# Side-chain replacements in a minibinder against a Corynebacterium repressor

The target was the lactose phosphotransferase system repressor from Corynebacterium, or possibly one domain of it.

Target sequence: MYATLRQDIIAEEINSHGAMTVAELAEKHGVSAETVRRDLDVLEKSRLVSRVHGGAVPWLQGQRRTGTGTSSSGTETAVSERQTSAREAKERIAIAAAGLLPTTGSVIVDAGTTTVLLADPILNHPDLAVVTNSLMLAHRLSAADHRLLRMVGGRVRGVTQAVVGADAVADFERLRADVAFLGANGVTAGFGLSTPDPSEGQTKTAMARSARRRVALVDATKLGEELLYSFARPSDIDILITDAPEDHPVVRELTTHGLDVIHA

Starting binder sequence: GSLFMEVFDINGAYLVEVSYVNDNGDEGTVYLLFPSTTTYAEVFDFQVDLMILFEDNQKDFTDDDIEDLYDEFVAR

Structure prediction before any mutation:
Amino acid sequence: MYATLRQDIIAEEINSHGAMTVAELAEKHGVSAETVRRDLDVLEKSRLVSRVHGGAVPWLQGQRRTGTGTSSSGTETAVSERQTSAREAKERIAIAAAGLLPTTGSVIVDAGTTTVLLADPILNHPDLAVVTNSLMLAHRLSAADHRLLRMVGGRVRGVTQAVVGADAVADFERLRADVAFLGANGVTAGFGLSTPDPSEGQTKTAMARSARRRVALVDATKLGEELLYSFARPSDIDILITDAPEDHPVVRELTTHGLDVIHA
Amino acid sequence: GSLFMEVFDINGAYLVEVSYVNDNGDEGTVYLLFPSTTTYAEVFDFQVDLMILFEDNQKDFTDDDIEDLYDEFVAR
């Protein structure tokens, strides 16, 4: 079959289905993935499809390639190994925190890479009311039809896609939840729990003050760090959950001052 | 830096738009098309992995980091 005929068929398929992967096209047309990528390059130059990573979609008006270089192999990089270890630590913390979820009542869940992992445990409790400033957590719960969900309003900021600022603070201040699950970028005994952004810090303070119990979810890399804004003292926190061992210097200092620490 | 993600459902296949600005002021946008067998729950797991990667690498974050993470995720 001529390449131009195959390319025309591929363009029609992509426009009919809305998206197709390189693997789907390769299987369907009995050609290699490399051949499909070349066909998609031709079609993109003709503005018949837009290439995306993994496949193609119909032409996106105004879409340009980012201009970045070729993807590197990540299978053996030190970054890949560190990424896996960091994820596993956060998962252990979230599993431990899930044991503190009430089956009914209400929780506040902070935005962050550890707290967002409470999404799946929360789905086991359909009668638990959830209030969050996390776009990702709210979307995950809403997509799974968790009905008792409140998303606070305000300005979206930062790496965690968190709603922060005066409107979010006001929304939280009208609430009293049973438990708040909070993240932090740094924890020390002297400075407490801290974050680099004052608006995030003010919002985290409002979350902490708007619950009957405060649970901090903090991986070991955050212990000993002090960021710009302290949003809670250690005495304001009821439980700290961390993957750090009992003999970690910061953990020992916190427990000496009476903070309850769960080791995940 | 900043990271924004949007998930589009295209007839049961998920397309994820990732936009970022790293701490050096470099910016990029990458579109990732997940296989049609990938569930939203699995896309969510990817989004969490990407948030963790960005949090730990804001200085040097690039399109390659996103694409490499996607490639590893899909290969599982």

All structures were predicted, and every verdict on binding came from evaluating those models rather than from measurement.

## Phe44Leu + Glu67Leu

Phe44Leu + Glu67Leu was predicted to destabilize the complex, so the starting design remained the parent. In the binder's first helix, Phe44 had rested against target Val116, Ala119, Met136 and Arg140. Leucine instead touched target His139 and made a backbone hydrogen bond to Arg140, probably being too small to fill the same patch. Leu67, in the second helix, kept glutamate's contact with target His53, but its share of the outcome was not isolated.

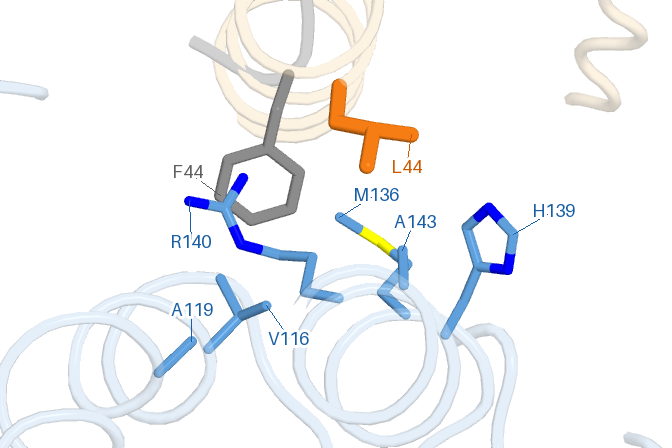
Phe44Leu near target Val116, Ala119, Met136 and Arg140, with the old side chain gray, the new one orange and target residues blue. The close-ups each come from a single predicted structure, whose polar contacts are dashed; some don't hold up in repeat predictions, and the text doesn't count them.

## Tyr31Asn + Gln47Met

The calculation disfavored Tyr31Asn + Gln47Met. Asn31, in the third strand, retained tyrosine's packing on target Val52 and backbone pairing with His53, while Met47, in the first helix, still met target Met136. Binder Val48 lost touch with target Leu117, but the contacts did little to explain the decline.

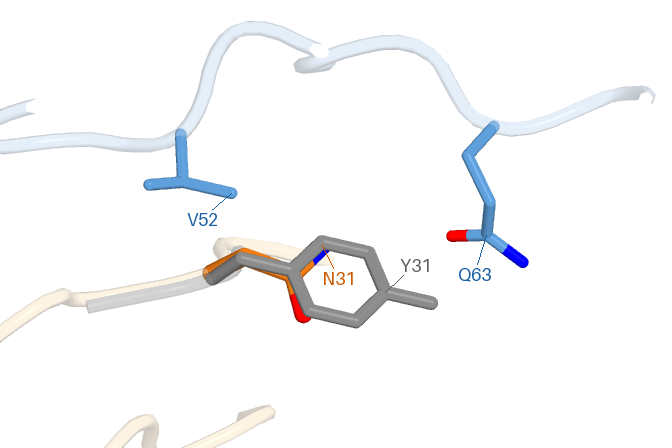
Tyr31Asn beside target Val52 and Gln63.

## Met5Gln

Met5Gln was expected to enhance affinity and became the parent. This first-strand position kept its backbone hydrogen bond to target Gln161. Nearby, binder Leu3 gained backbone pairing with target Val159 and binder Phe4 settled against Gln161; binder Thr29 also bonded to target Thr66. The polar side chain may have helped indirectly, by changing how the strand lay.

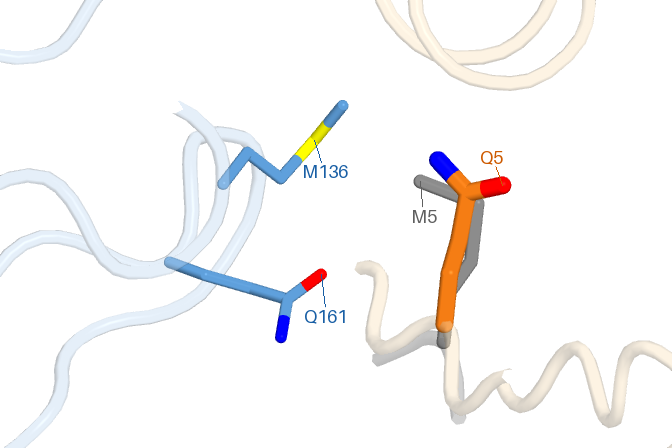
Met5Gln with target Met136 and Gln161.

## Phe4Glu + Tyr40Ser

With Phe4Glu + Tyr40Ser, the modelled interface deteriorated. Phe4 had covered target Gly158 and Gln161, whereas glutamate only grazed Gln161. Tyr40, in the first helix, had hydrogen-bonded to target His139 and lain against His139, Arg140 and Ala143; serine scarcely reached Arg140. Losing either broad aromatic surface could have been responsible.

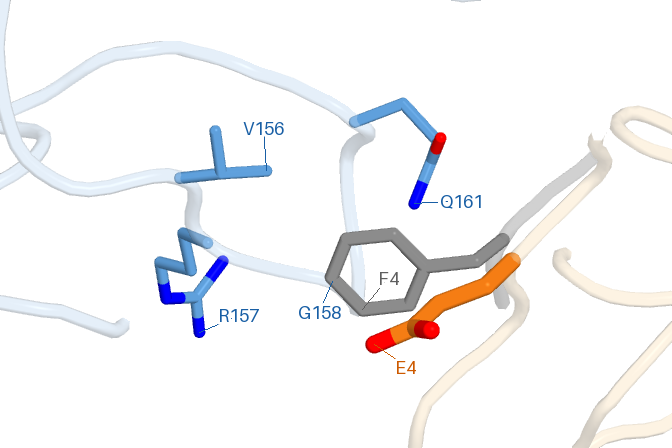
Phe4Glu near target Val156, Arg157, Gly158 and Gln161.

## Asp49Glu + Met51Phe

Asp49Glu + Met51Phe was computed to be unfavorable. Glu49 preserved the salt bridge to target Arg87 but lost aspartate's backbone hydrogen bond to Gln83. Phe51 added target Gly112 to methionine's contacts with Thr113, Met136 and Thr160. Meanwhile, the binder's first strand lost its pairing with target Val159, suggesting that extra bulk in the first helix disturbed the fit.

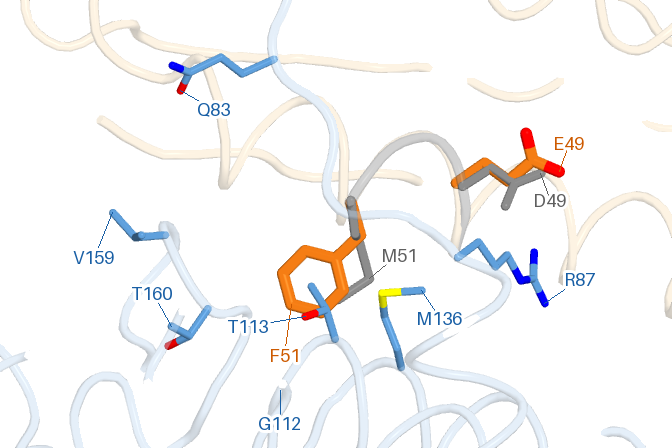
Asp49Glu + Met51Phe among target Gln83, Arg87, Thr113 and Met136.

## Ser2Val + Asp63Asn

Ser2Val + Asp63Asn was expected to reduce affinity. Position 2 was marginal to the interface with either side chain. In the second helix, Asp63 had hydrogen-bonded to target Thr66, while neutral asparagine bonded to the Gly67 backbone. Binder Leu3 and Phe4 also lost contacts with the target loop around Val159, a possible source of the penalty.

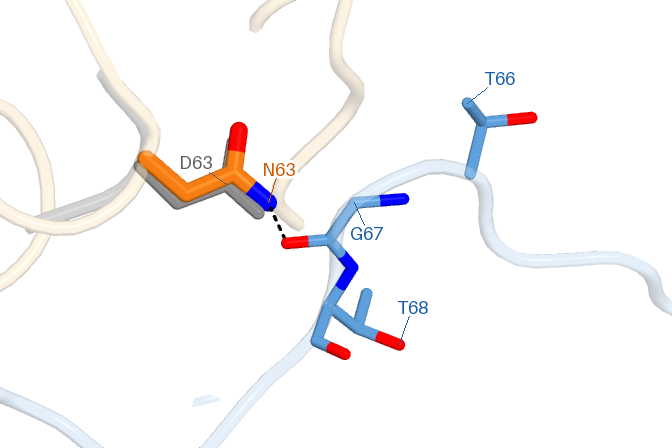
Asp63Asn beside target Thr66, Gly67 and Thr68.

## Ile52Met + Phe54Leu

The mutant Ile52Met + Phe54Leu was disfavored by the calculation. In the first helix, Met52 kept isoleucine's contacts with target Gln83, Arg87, Lys90 and Thr113 and added Ala86. Leu54 still touched target Val159. However, binder Leu3 and Thr29 lost backbone bonds to the target, so these conservative hydrophobic replacements may have shifted the binder's seating.

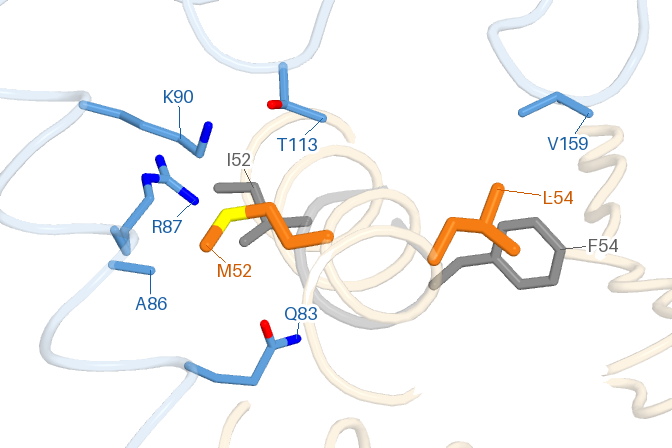
Ile52Met + Phe54Leu with target Gln83, Ala86, Arg87, Lys90, Thr113 and Val159.

## Gln5Leu + Glu17Tyr

Gln5Leu + Glu17Tyr was predicted to destabilize the complex. Leu5 kept the backbone bond to target Gln161, and second-strand position 17 made no lasting target contact either way. Binder Leu3 and Phe4 lost their hold on the neighboring target loop. This fitted a preference for glutamine over hydrophobic methionine or leucine at position 5, although Tyr17 could have contributed.

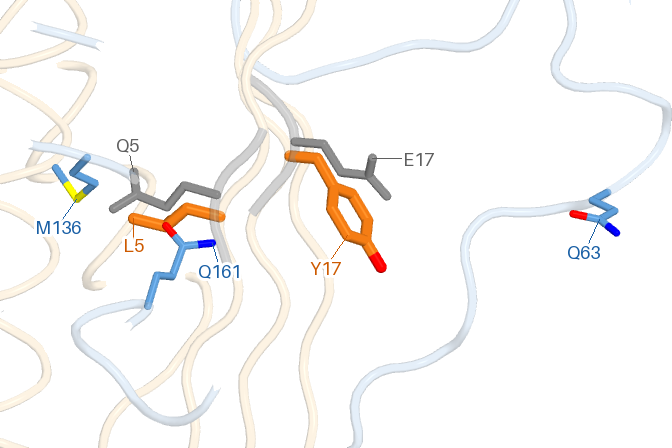
Gln5Leu + Glu17Tyr with target Gln63, Met136 and Gln161.

## Leu3Ala + Ala13Gln

The modelled interface improved with Leu3Ala + Ala13Gln, which became the parent. Ala3 packed against target Val159 in place of the earlier backbone pairing, so that pairing was evidently dispensable. In the second strand, Ala13 had made no steady contact, whereas the longer, polar Gln13 hydrogen-bonded to target Glu24. Binder Met51 also reached target Val116. Neither replacement was tested alone.

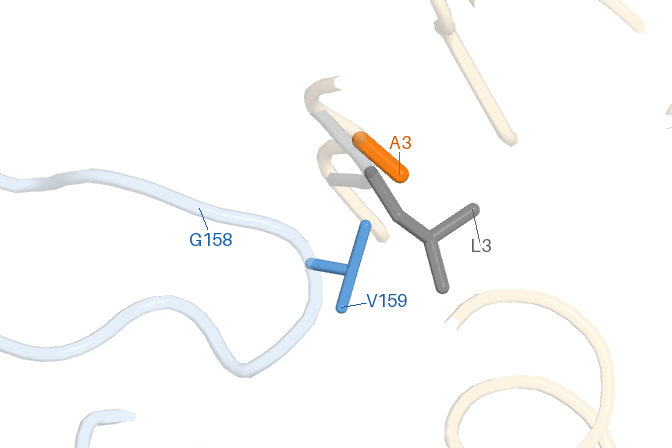
Leu3Ala beside target Gly158 and Val159.

## Phe34Gln

Phe34Gln left predicted affinity about the same and was not kept. Both side chains at this loop position only brushed target Thr21, so the ring probably contributed little to the interface.

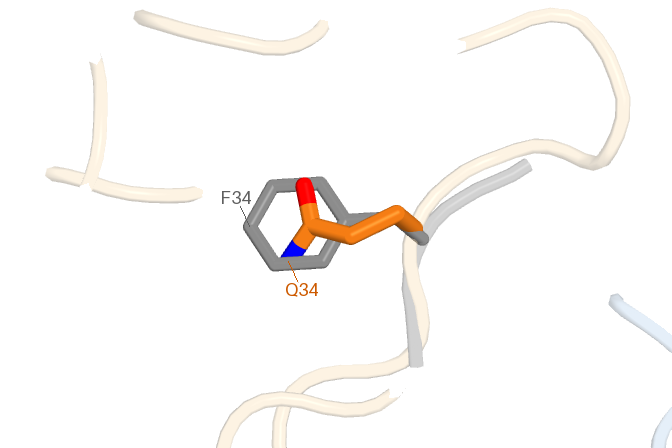
Phe34Gln, with no target residue close enough to be drawn.

## Glu6Gln + Phe44Trp

Glu6Gln + Phe44Trp was computed to be roughly neutral, and the parent stayed. First-strand position 6 had no stable target contact before or after. Trp44 covered the same patch as phenylalanine, and its indole could donate the new hydrogen bond to the target Met136 backbone. Lost packing by binder Ala3, Phe4 and Tyr40 may have offset this.

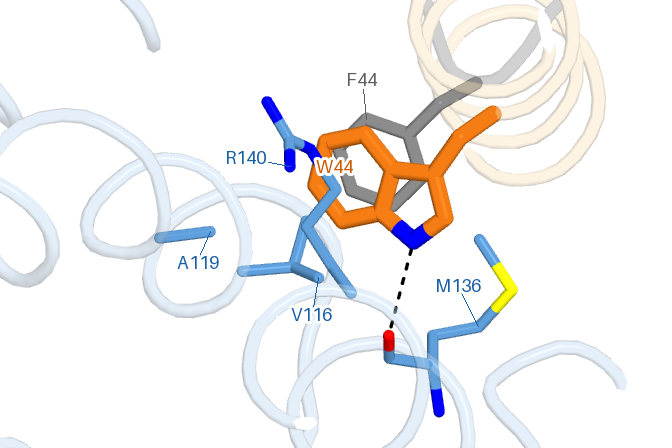
Glu6Gln + Phe44Trp, showing Phe44Trp against target Val116, Ala119, Met136 and Arg140.

## Ser19Thr + Tyr31Arg

Ser19Thr + Tyr31Arg was predicted to stabilize the complex and was carried forward. Second-strand position 19 stayed out of steady contact with the target. Arg31 preserved the packing on target Val52 and backbone pairing with His53, and added a hydrogen bond to Gln63. Its long, polar side chain may have suited this spot, or strand-favoring threonine may have steadied the binder's sheet.

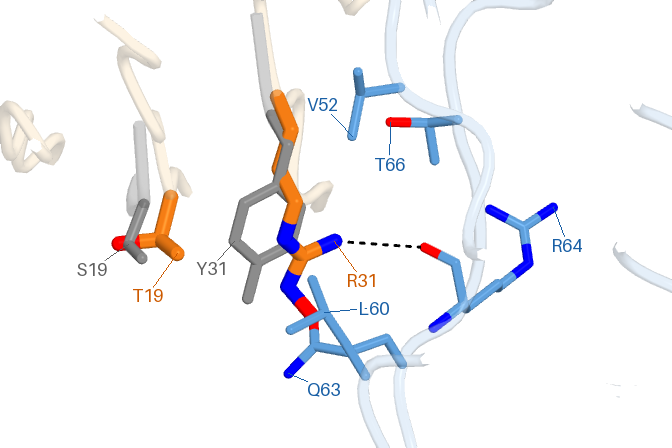
Ser19Thr + Tyr31Arg with target Val52, Leu60, Gln63, Arg64 and Thr66.

## Glu6Gln

On its own, Glu6Gln made no appreciable difference to the calculation and was set aside. Neither side chain engaged the target. This suggested that Phe44Trp, its earlier partner, had also been nearly neutral.

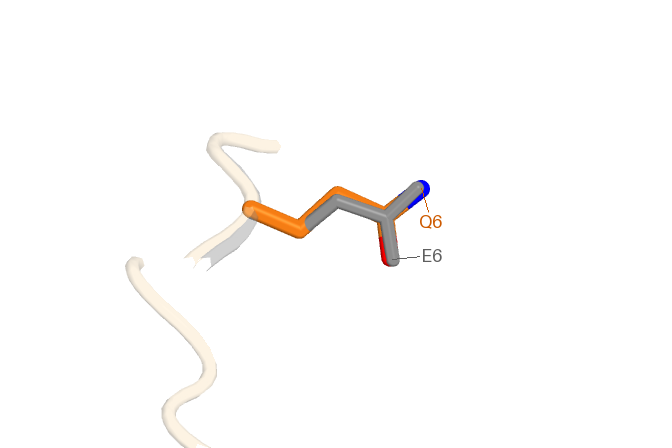
Glu6Gln, with no target residue near enough to appear.

## Arg31Lys

Arg31Lys was expected to leave affinity essentially unchanged, so arginine stayed. Lysine maintained the contacts with target Val52 and His53 but dropped the hydrogen bond to Gln63. That bond was therefore unlikely to explain the earlier gain by itself.

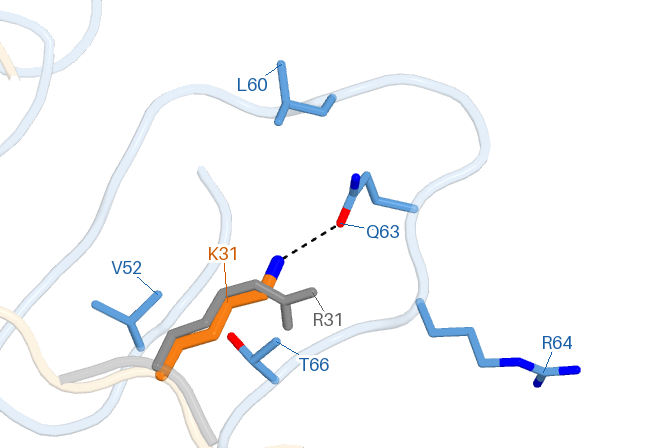
Arg31Lys near target Val52, Leu60, Gln63, Arg64 and Thr66.

## Leu69Ile

The modelled interface held steady with Leu69Ile, which was not adopted. Both isomers packed from the second helix against target Gln83, apparently with little preference for where the side chain branched.

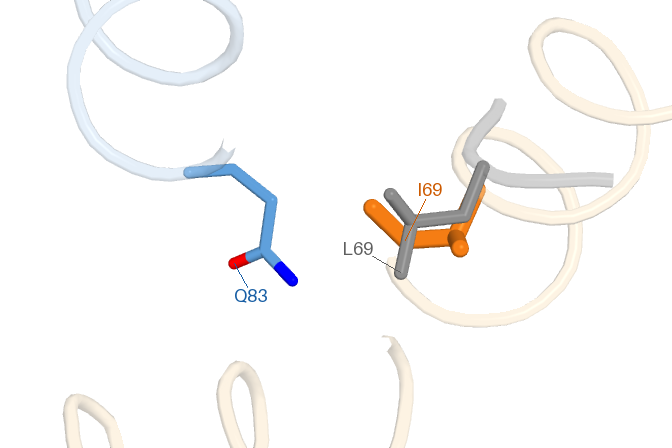
Leu69Ile beside target Gln83.

## Pro35Asn + Gln47Met

Pro35Asn + Gln47Met was computed to be strongly unfavorable and was rejected. Loop residue Pro35 had only skimmed target Thr21 and Glu24, while asparagine hydrogen-bonded to Thr21. Met47 again touched target Met136, but binder Asp49 lost its backbone bond to target Gln83 and binder Met51 left target Val116. Removing proline may have loosened the loop leading into the first helix. Gln47Met also appeared in an earlier disfavored mutant, so it remained suspect too.

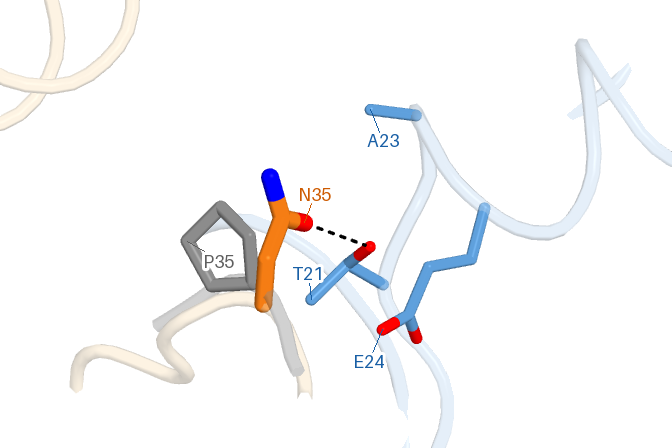
Pro35Asn + Gln47Met, showing Pro35Asn near target Thr21, Ala23 and Glu24.

## The resulting design

The best design carried Leu3Ala + Met5Gln + Ala13Gln + Ser19Thr + Tyr31Arg. It had a confidently modelled interface and was predicted to bind far better than the starting design, although the Gln13 hydrogen bond was not among its final contacts.

Final binder sequence: GSAFQEVFDINGQYLVEVTYVNDNGDEGTVRLLFPSTTTYAEVFDFQVDLMILFEDNQKDFTDDDIEDLYDEFVAR

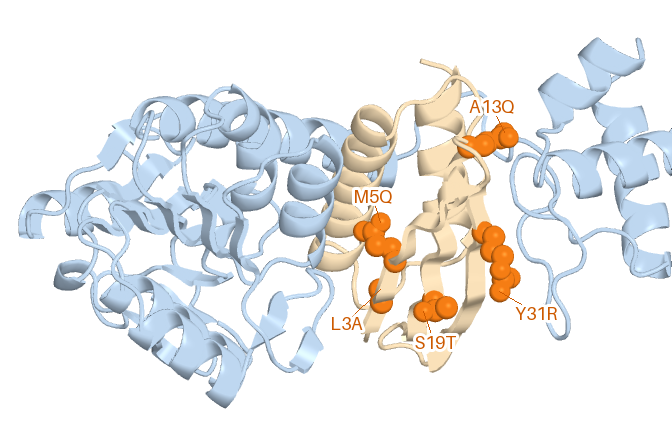
The final complex, with the target pale blue, the binder pale orange and side chains differing from the start as orange spheres.

## What the predictions favored against this target

The favored designs laid their first helix across the target with aromatic residues at binder position 40, against target His139, and position 44 (phenylalanine or tryptophan), against target Val116 and Met136. Hydrophobic Val48, Met51, Ile52 and Phe54 extended the binder's packing. Its acidic Asp45 and Asp49 paired with target Arg87, and its Glu55 with target Lys90 and Lys222.

Binder positions 31 and 33 paired by backbone with target His53, with arginine or lysine suiting position 31 and leucine retained at 33. Near target Gln161, the calculation preferred binder Gln5, alongside an aromatic Phe4. Binder positions 6, 34 and 69 tolerated the replacements tried.

The predictions argued against shrinking the aromatics at binder positions 4, 40 and 44, reshaping positions 49, 51, 52 and 54, or replacing Pro35 or Gln47, though each warning came from paired replacements. An added contact often brought no predicted gain when others were lost elsewhere.